# Mutational analysis of a nanobody designed against a DUF2795 protein

The target was a DUF2795 domain-containing protein from Nocardioidaceae, possibly a single domain of it. The binder was a 115-residue nanobody (VHH).

Target sequence: MPNDTSYDVRTEMLEALISKVGTERFPSSTTLDIIESLLAPEDVPVYAEVLLEHVRTENFPSVSMMRRIQRLA

Starting design: QVQLQESGGGLVQAGGSLRLSCAASGSISSGYMLTWYRQAPGKQREWVATMNSEGDTLYASSVEGRFTLSRDNAKNTVYLQMNSLKPEDTAVYYCNLLLRLRMYWGQGTQVTVSS

In silico complex, binder last:
């Protein structure tokens, strides 16, 4: 079978989930866990930037969100 | 390859309005996220607002209620309507597109709000 699949469920799911998280003020931890289970190493910088925007836009950064970002490093 | 072009910046008095455009050169259909950032001289880049391909939006607290995102899918363009502008809104505004897990940046457009 060819290695060039015409459909990539992982990438489609990541795109949809990250897109949803980027427009939610309080993304659910379940959604974030699913994203992180799908990440490849090359996807980490994009996802980390999305999470950092949530931290930067809050007066009181969530400890839970900070721990999540720390685990990506 | 996607290229982004911002337009609509300029000089405006406090209390005035401007509409910024971010036009994509290629078709953007689904799975995208488009974000406006701004950067004033001597400051770090600041997130302003984000829209996804489903039409969901999120705004920074400093602009919520004054700035509104909208889109024209036929033109592959997202708009930032900026009302009740303040001198603090003076910055270069950049659009960023996240599409297929890749980020694309525009060149920026200057917005200057005089008192």
């Amino acid at each position: 079978m060819p290695n060039d699949t015409s459909y990539d469920v992982r990438t489609e799911m990541l795109e949809a989930l990250i897109s949803k998280v980027g427009t939610e003020r309080f993304p659910s931890s379940t959604t974030l866990d699913i994203i992180e289970s799908l990440l490849a190493p090359e996807d980490v910088p994009v996802y980390a930037e999305v999470l950092l925007e949530h931290v930067r836009t809050e007066n009181f950064p969530s400890v839970s969100m900070m721990r999540r970002i720390q685990r990506l490093a | 390859q996607v290229q982004l072009q911002e337009s609509g910046g300029g000089l405006v008095q406090a209390g005035g309005s401007l509409r910024l455009s971010c036009a994509a050169s290629g078709s953007i259909s689904s799975g995208y996220m488009l974000t406006w950032y701004r950067q004033a001289p001597g400051k770090q880049r600041e997130w302003v607002a984000t829209m996804n391909s489903e039409g969901d939006t999120l705004y920074a607290s400093s602009v919520e209620g004054r700035f509104t995102l909208s889109r024209d899918n036929a033109k592959n363009t997202v708009y930032l309507q900026m009302n009740s502008l303040k001198p603090e809104d003076t910055a270069v505004y950049y659009c960023n597109l996240l599409l297929r897990l890749r980020m694309y940046w525009g060149q920026g457009t200057q917005v200057t709000v005089s008192s």

The site was largely helical, spanning target residues T11 to T23 and D43 to R56, with E24, R25 and T57 in loops. It mixed acidic side chains (E15, E49, E53) with hydrophobic ones (L14, I18, V46). Numbering is sequential along each chain and follows no antibody scheme.

All structures and changes in binding were computed, and none was measured. Each trial mutated the binder and was compared with the reference, the best design up to that point.

## Trial 1: L to P at position 58, Y to R at 59

In CDR2, L58 packed against the target's T23, E24 and R25, and the Y59 backbone hydrogen-bonded to R25. Bearing these mutations, the binder was predicted to bind far less strongly. No reliable pose emerged. Proline may have distorted the strand, and arginine may have repelled R25.

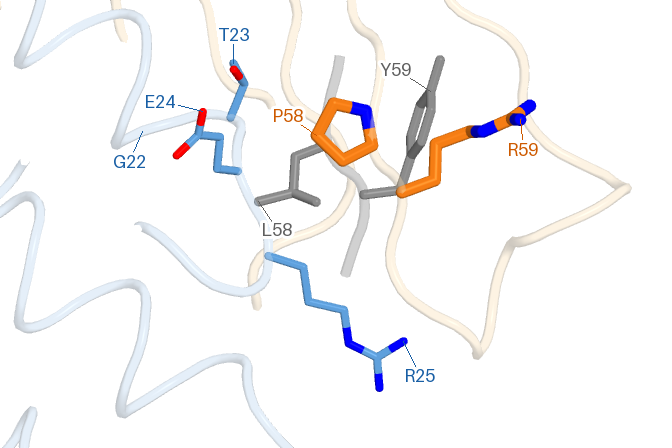
L to P at 58 and Y to R at 59 near target T23 to R25, with old side chains gray, new ones orange and target residues blue. Dashes in these pictures mark polar contacts in a single prediction; the text follows the consensus of the predictions, so the two can differ.

## Trial 2: L to V at position 58, Y to N at 59

The same two residues facing the target's T23 to R25 were replaced with smaller ones. The variant's predicted affinity sank far below the reference, and its placement was uncertain. Valine may be too short to cover this patch, although asparagine could also have contributed.

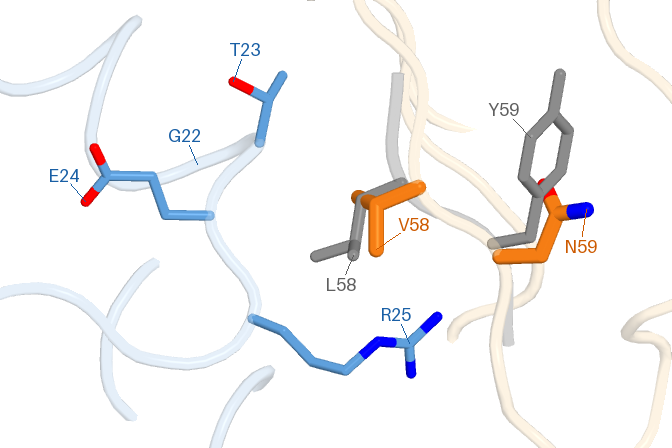
L to V at 58 and Y to N at 59 beside target T23 to R25.

## Trial 3: T to R at position 57, L to M at 58, Y to G at 59, L to Q at 101

Next to L58 and Y59, T57 grazed the target's T23, while L101 in CDR3 packed against its L14 and E15. For this variant, the modelled interface bound far worse. With no dependable pose and two separate patches altered, the cause could not be assigned.

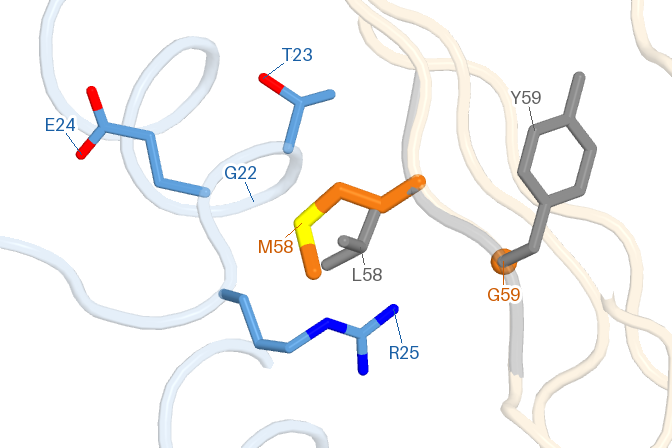
L to M at 58 and Y to G at 59, overlaid on the reference pose near target T23 to R25.

## Trial 4: M to H at position 33, L to F at 101

M33 in CDR1 lay against the target's S19 and G22, and L101 against its L14 and E15. Following these mutations, the complex was predicted to be far less stable and had no convincing arrangement. Rigid rings may fit poorly where aliphatic chains had met the helix.

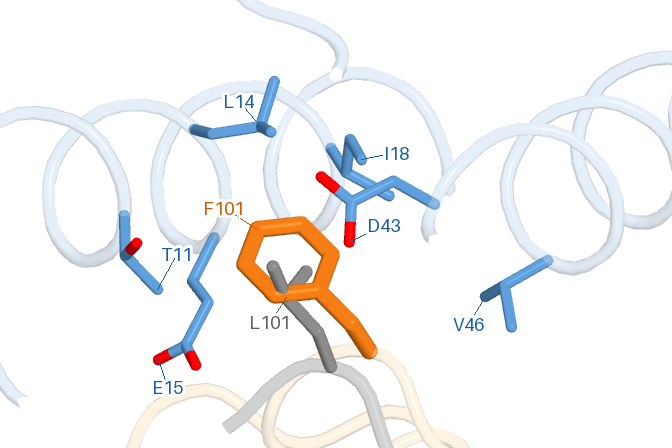
L to F at 101 near target L14, E15 and I18.

## Trial 5: Y to W at position 32, M to L at 33

In CDR1, Y32 only brushed the target's S19, and M33 packed on S19 and G22. Bearing both mutations, the binder was predicted to bind more strongly, and it became the reference. W32 formed a backbone hydrogen bond to S19, while L33 kept methionine's contacts. The pair may have seated the loop more snugly, but neither was tested alone.

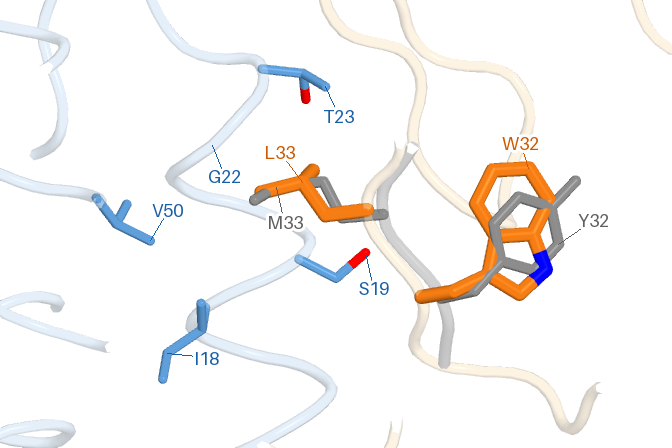
Y to W at 32 and M to L at 33 near target I18, S19 and G22.

## Trial 6: N to E at position 52, L to G at 58

N52 in CDR2 hydrogen-bonded to the target's S19 backbone and to T23, packing against both. L58 now covered T23 and R25. The variant's predicted affinity fell far below the reference, without a credible pose. Glutamate cannot donate hydrogen bonds as asparagine does, and glycine offers no side chain for packing, so both were plausible causes.

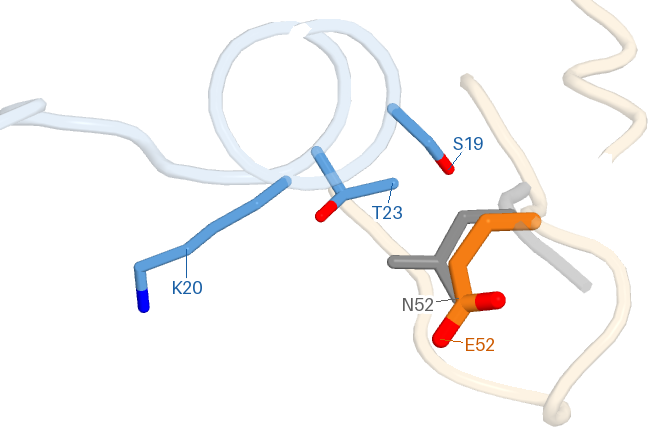
N to E at 52 near target S19, K20 and T23.

## Trial 7: L to F at position 33, L to P at 101

These leucines met one target helix, L33 at S19 and G22 and L101 at L14 and E15. For this variant, predicted binding was far worse, and no pose could be trusted. Phenylalanine may have crowded the helix, or proline may have bent CDR3.

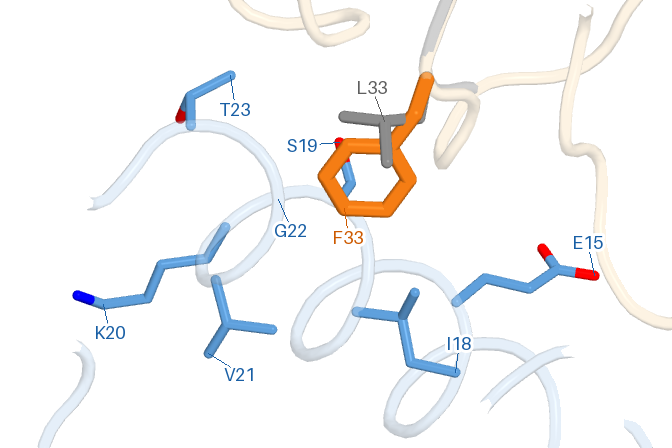
L to F at 33, overlaid on the reference pose near target I18, S19 and G22.

## Trial 8: S to A at position 30, N to E at 52, D to P at 56, L to F at 58

S30 in CDR1 skimmed the target's E15, while N52, D56 and L58 all contacted its T23. Following these mutations, the modelled complex was far less stable, with no settled geometry. Replacing three partners of T23 together probably disrupted the fit around it.

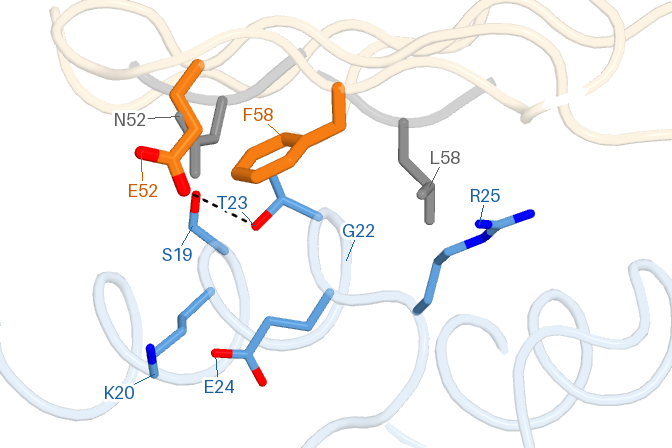
N to E at 52 and L to F at 58 near target S19, T23 and R25.

## Trial 9: N to L at position 52, M to N at 103

N52 hydrogen-bonded to the target's S19 and T23, and M103 in CDR3 rested against its E49. Bearing these mutations, the binder was expected to bind far less strongly and could not be placed reliably. Leucine resembles asparagine in size but lacks its polar groups, suggesting that shape alone was insufficient, though N103 may have contributed.

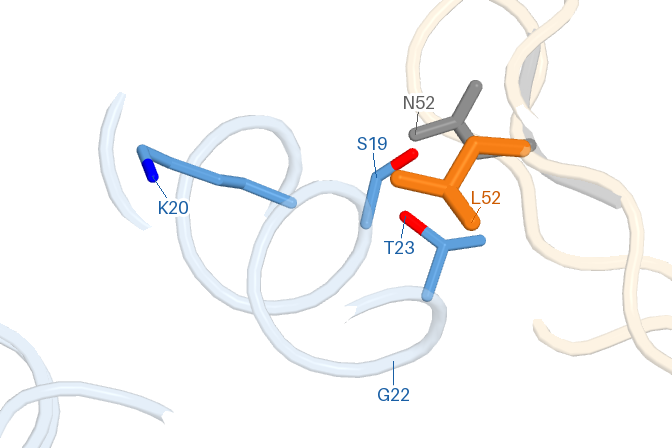
N to L at 52, overlaid on the reference pose near target S19 and T23.

## Trial 10: L to D at position 33, S to T at 53, Y to G at 59, L to I at 101

L33 and L101 packed along the target helix, S53 grazed its S19, and the Y59 backbone bonded to its R25. The variant's computed affinity dropped far below the reference, and no clear pose remained. Burying aspartate at 33 was a plausible cost, so the result said little about isoleucine at 101.

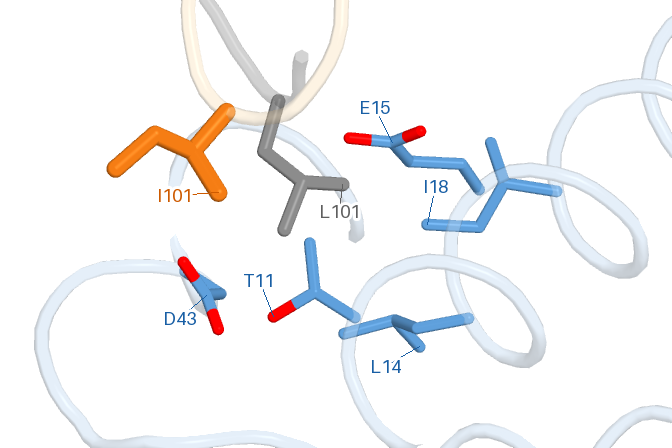
L to I at 101, overlaid on the reference pose near target L14, E15 and I18.

## Trial 11: N to G at position 52, T to M at 57

N52 made its two hydrogen bonds to the target, while T57 had marginal contact with T23. For this variant, the interface was predicted to bind worse. G52 only brushed S19 and T23, and M57 made no lasting contact. The binder's D56 gained a hydrogen bond to T23, apparently too little to replace those of asparagine.

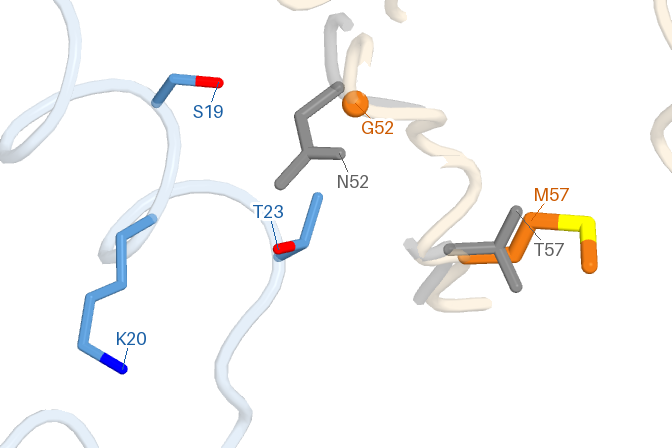
N to G at 52 and T to M at 57 near target S19 and T23.

## Trial 12: S to D at position 29, L to M at 33, E to D at 54, M to R at 103

S29 and E54 had no steady target contact. L33 packed on the target's S19 and G22, and M103 on its E49. Following these mutations, the complex was predicted to be about equally stable, and the reference was kept.

M33 preserved leucine's contacts, neither aspartate engaged the target, and R103 merely grazed V46, E49 and V50. W32 lost its hydrogen bond, while the binder's T50 and L101 gained packing on T23 and T11, respectively. These shifts may have offset one another.

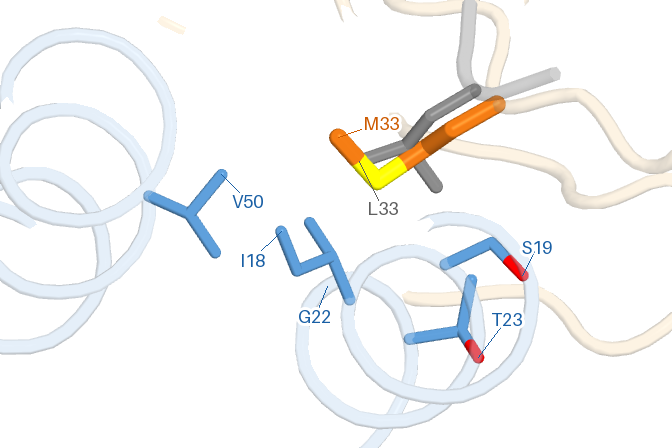
L to M at 33 near target I18, S19 and G22.

## Trial 13: L to D at position 33, N to R at 52

L33 and N52 both contacted the target's S19, with L33 also covering G22 and N52 bonding to T23. Bearing these mutations, the binder was predicted to bind far less strongly, with no trustworthy pose. This closely packed, uncharged patch probably accommodated charged side chains poorly.

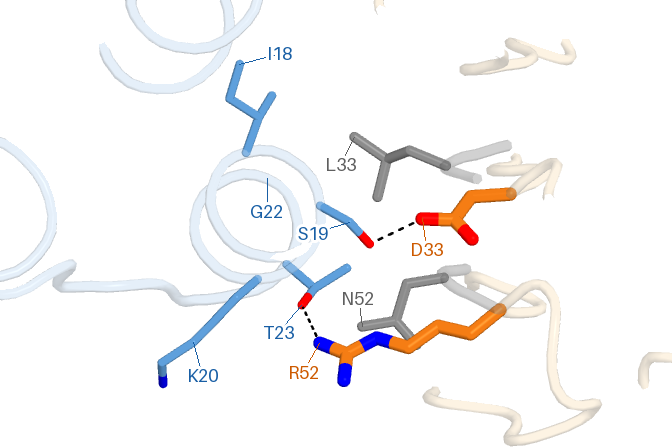
L to D at 33 and N to R at 52 near target S19, G22 and T23.

## Trial 14: T to R at position 50, Y to S at 59

T50 in CDR2 lightly touched the target's G22 and T23, and Y59 bonded to its R25. The variant's predicted affinity stayed roughly level with the reference, which was retained.

R50 hydrogen-bonded to the G22 backbone. The binder's W47 gained hydrogen bonds to the target's E53 backbone and T57, but L33 lost its packing on S19. S59 kept the backbone bond to R25, suggesting that this bond did not require tyrosine.

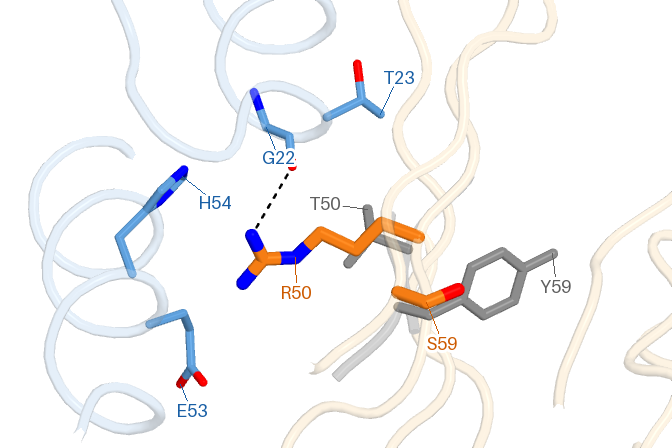
T to R at 50 and Y to S at 59, with target G22, T23 and E53.

## Trial 15: S to L at position 53, L to Q at 98

S53 grazed the target's S19, and L98 in CDR3 packed against its V46. For this variant, the modelled interface bound worse.

L53 remained peripheral, while Q98 kept the packing and hydrogen-bonded to the V46 backbone. The binder's Y37, R100 and L101 also gained contacts, but N52 lost its bond to the S19 backbone. That loss, or burial of a polar amide beside V46, may have outweighed the gains.

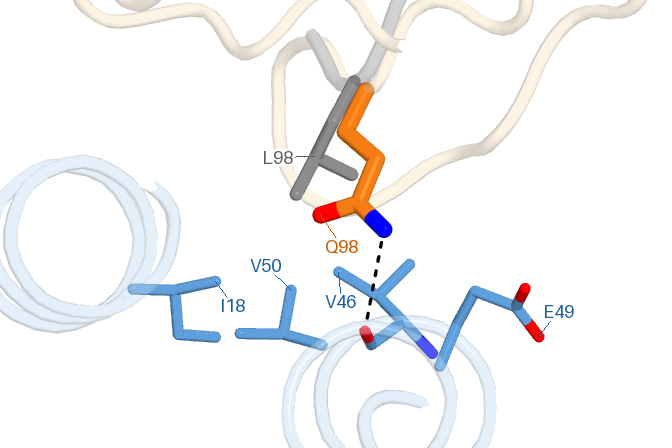
L to Q at 98 near target I18, V46 and V50.

## Trial 16: G to K at position 31, R to H at 100

G31 in CDR1 skimmed the target's E15 and S19, and R100 in CDR3 by now only brushed E15. Following these mutations, the complex was predicted to be more stable, and the variant became the reference.

K31 packed against E15 and A16, and H100 hydrogen-bonded to E15, although N52 lost its packing on S19. Closer engagement of E15 from both loops probably helped, but the two contributions were not separated.

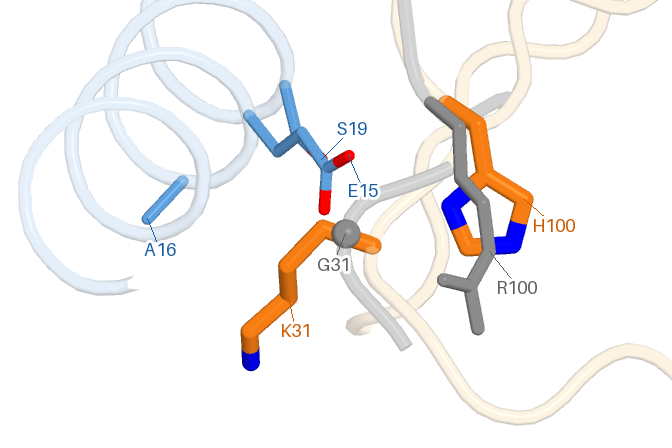
G to K at 31 and R to H at 100 near target E15, A16 and S19.

## Trial 17: S to G at position 30, E to D at 54, L to I at 98, L to I at 99

S30 grazed the target's E15 and L98 packed on its V46, whereas E54 and L99 had no persistent contact. Bearing these mutations, the binder was predicted to bind more strongly, and all four entered the reference.

Of the new residues, only I98 steadily touched the target, again at V46. The framework's Y37 moved its hydrogen bond from the target's E53 to E49. These contacts did not clearly explain the gain.

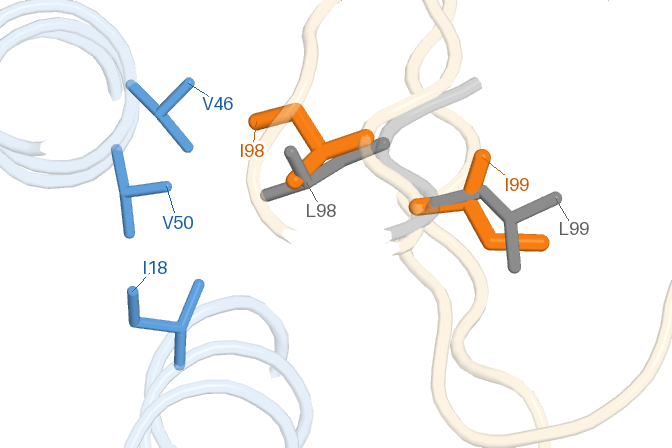
L to I at both 98 and 99 near target I18, V46 and V50.

## Trial 18: L to M at position 58, L to K at 101

L58 packed on the target's T23 and R25, and L101 on its L14 and E15. The variant's predicted affinity sank far below the reference, with no reliable pose. Despite the acidic residues nearby, lysine may have been a poor partner for L14, and methionine may not have reproduced leucine's fit.

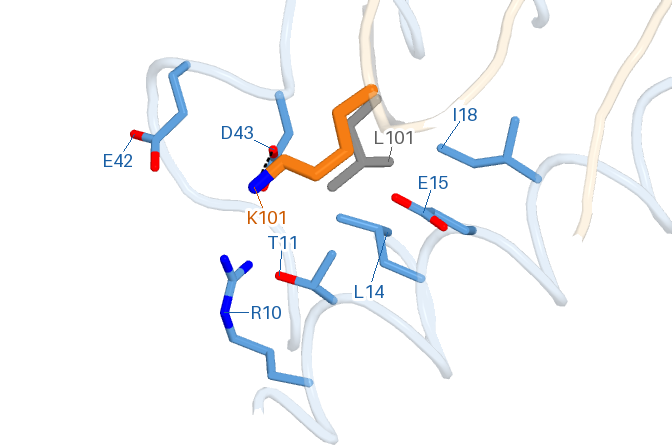
L to K at 101 near target L14, E15 and D43.

## Final design

The best design came from trial 17 and combined the mutations of trials 5, 16 and 17. It was predicted to bind far better than the start, with a moderately confident interface. The hydrogen bond from H100 seen in trial 16 was not among its steady contacts.

Final design: QVQLQESGGGLVQAGGSLRLSCAASGSISGKWLLTWYRQAPGKQREWVATMNSDGDTLYASSVEGRFTLSRDNAKNTVYLQMNSLKPEDTAVYYCNLIIHLRMYWGQGTQVTVSS

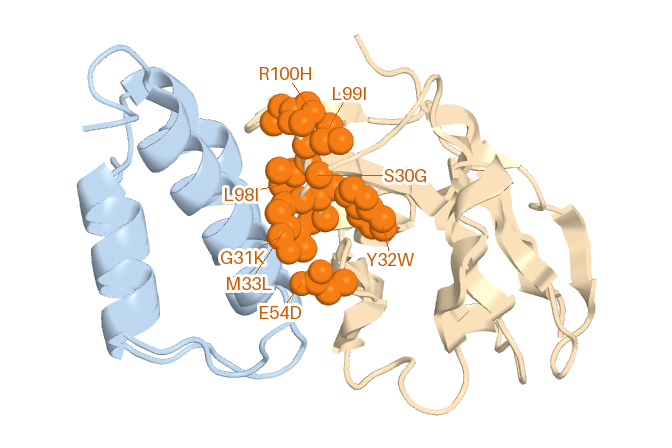
The final complex, with the target pale blue, the binder pale orange and side chains differing from the start as orange spheres.

## What the target wants from a binder

The predictions favored aliphatic packing around a precise polar contact. At binder position 52, they favored asparagine, bonding to the target's S19 backbone and T23. Position 33 took leucine or methionine against S19 and G22, and position 98 took isoleucine or leucine against V46. Leucine was preferred at 58, on T23 and R25, and at 101, on L14 and E15. Every variant replacing N52, L58 or L101 had poorer predicted binding, although each also carried other mutations.

Around this core, the models favored W32 paired with L33, and K31 paired with H100 near the target's E15. The binder's position 59 backbone and E64 held the target's R25, while framework residues Y37, R45 and W47 met its E49, E53 and T57.

The predictions argued against rings or charge at 33, loss of the amide at 52, and even conservative replacements at 58 and 101. Additional hydrogen bonds did not by themselves improve predicted binding.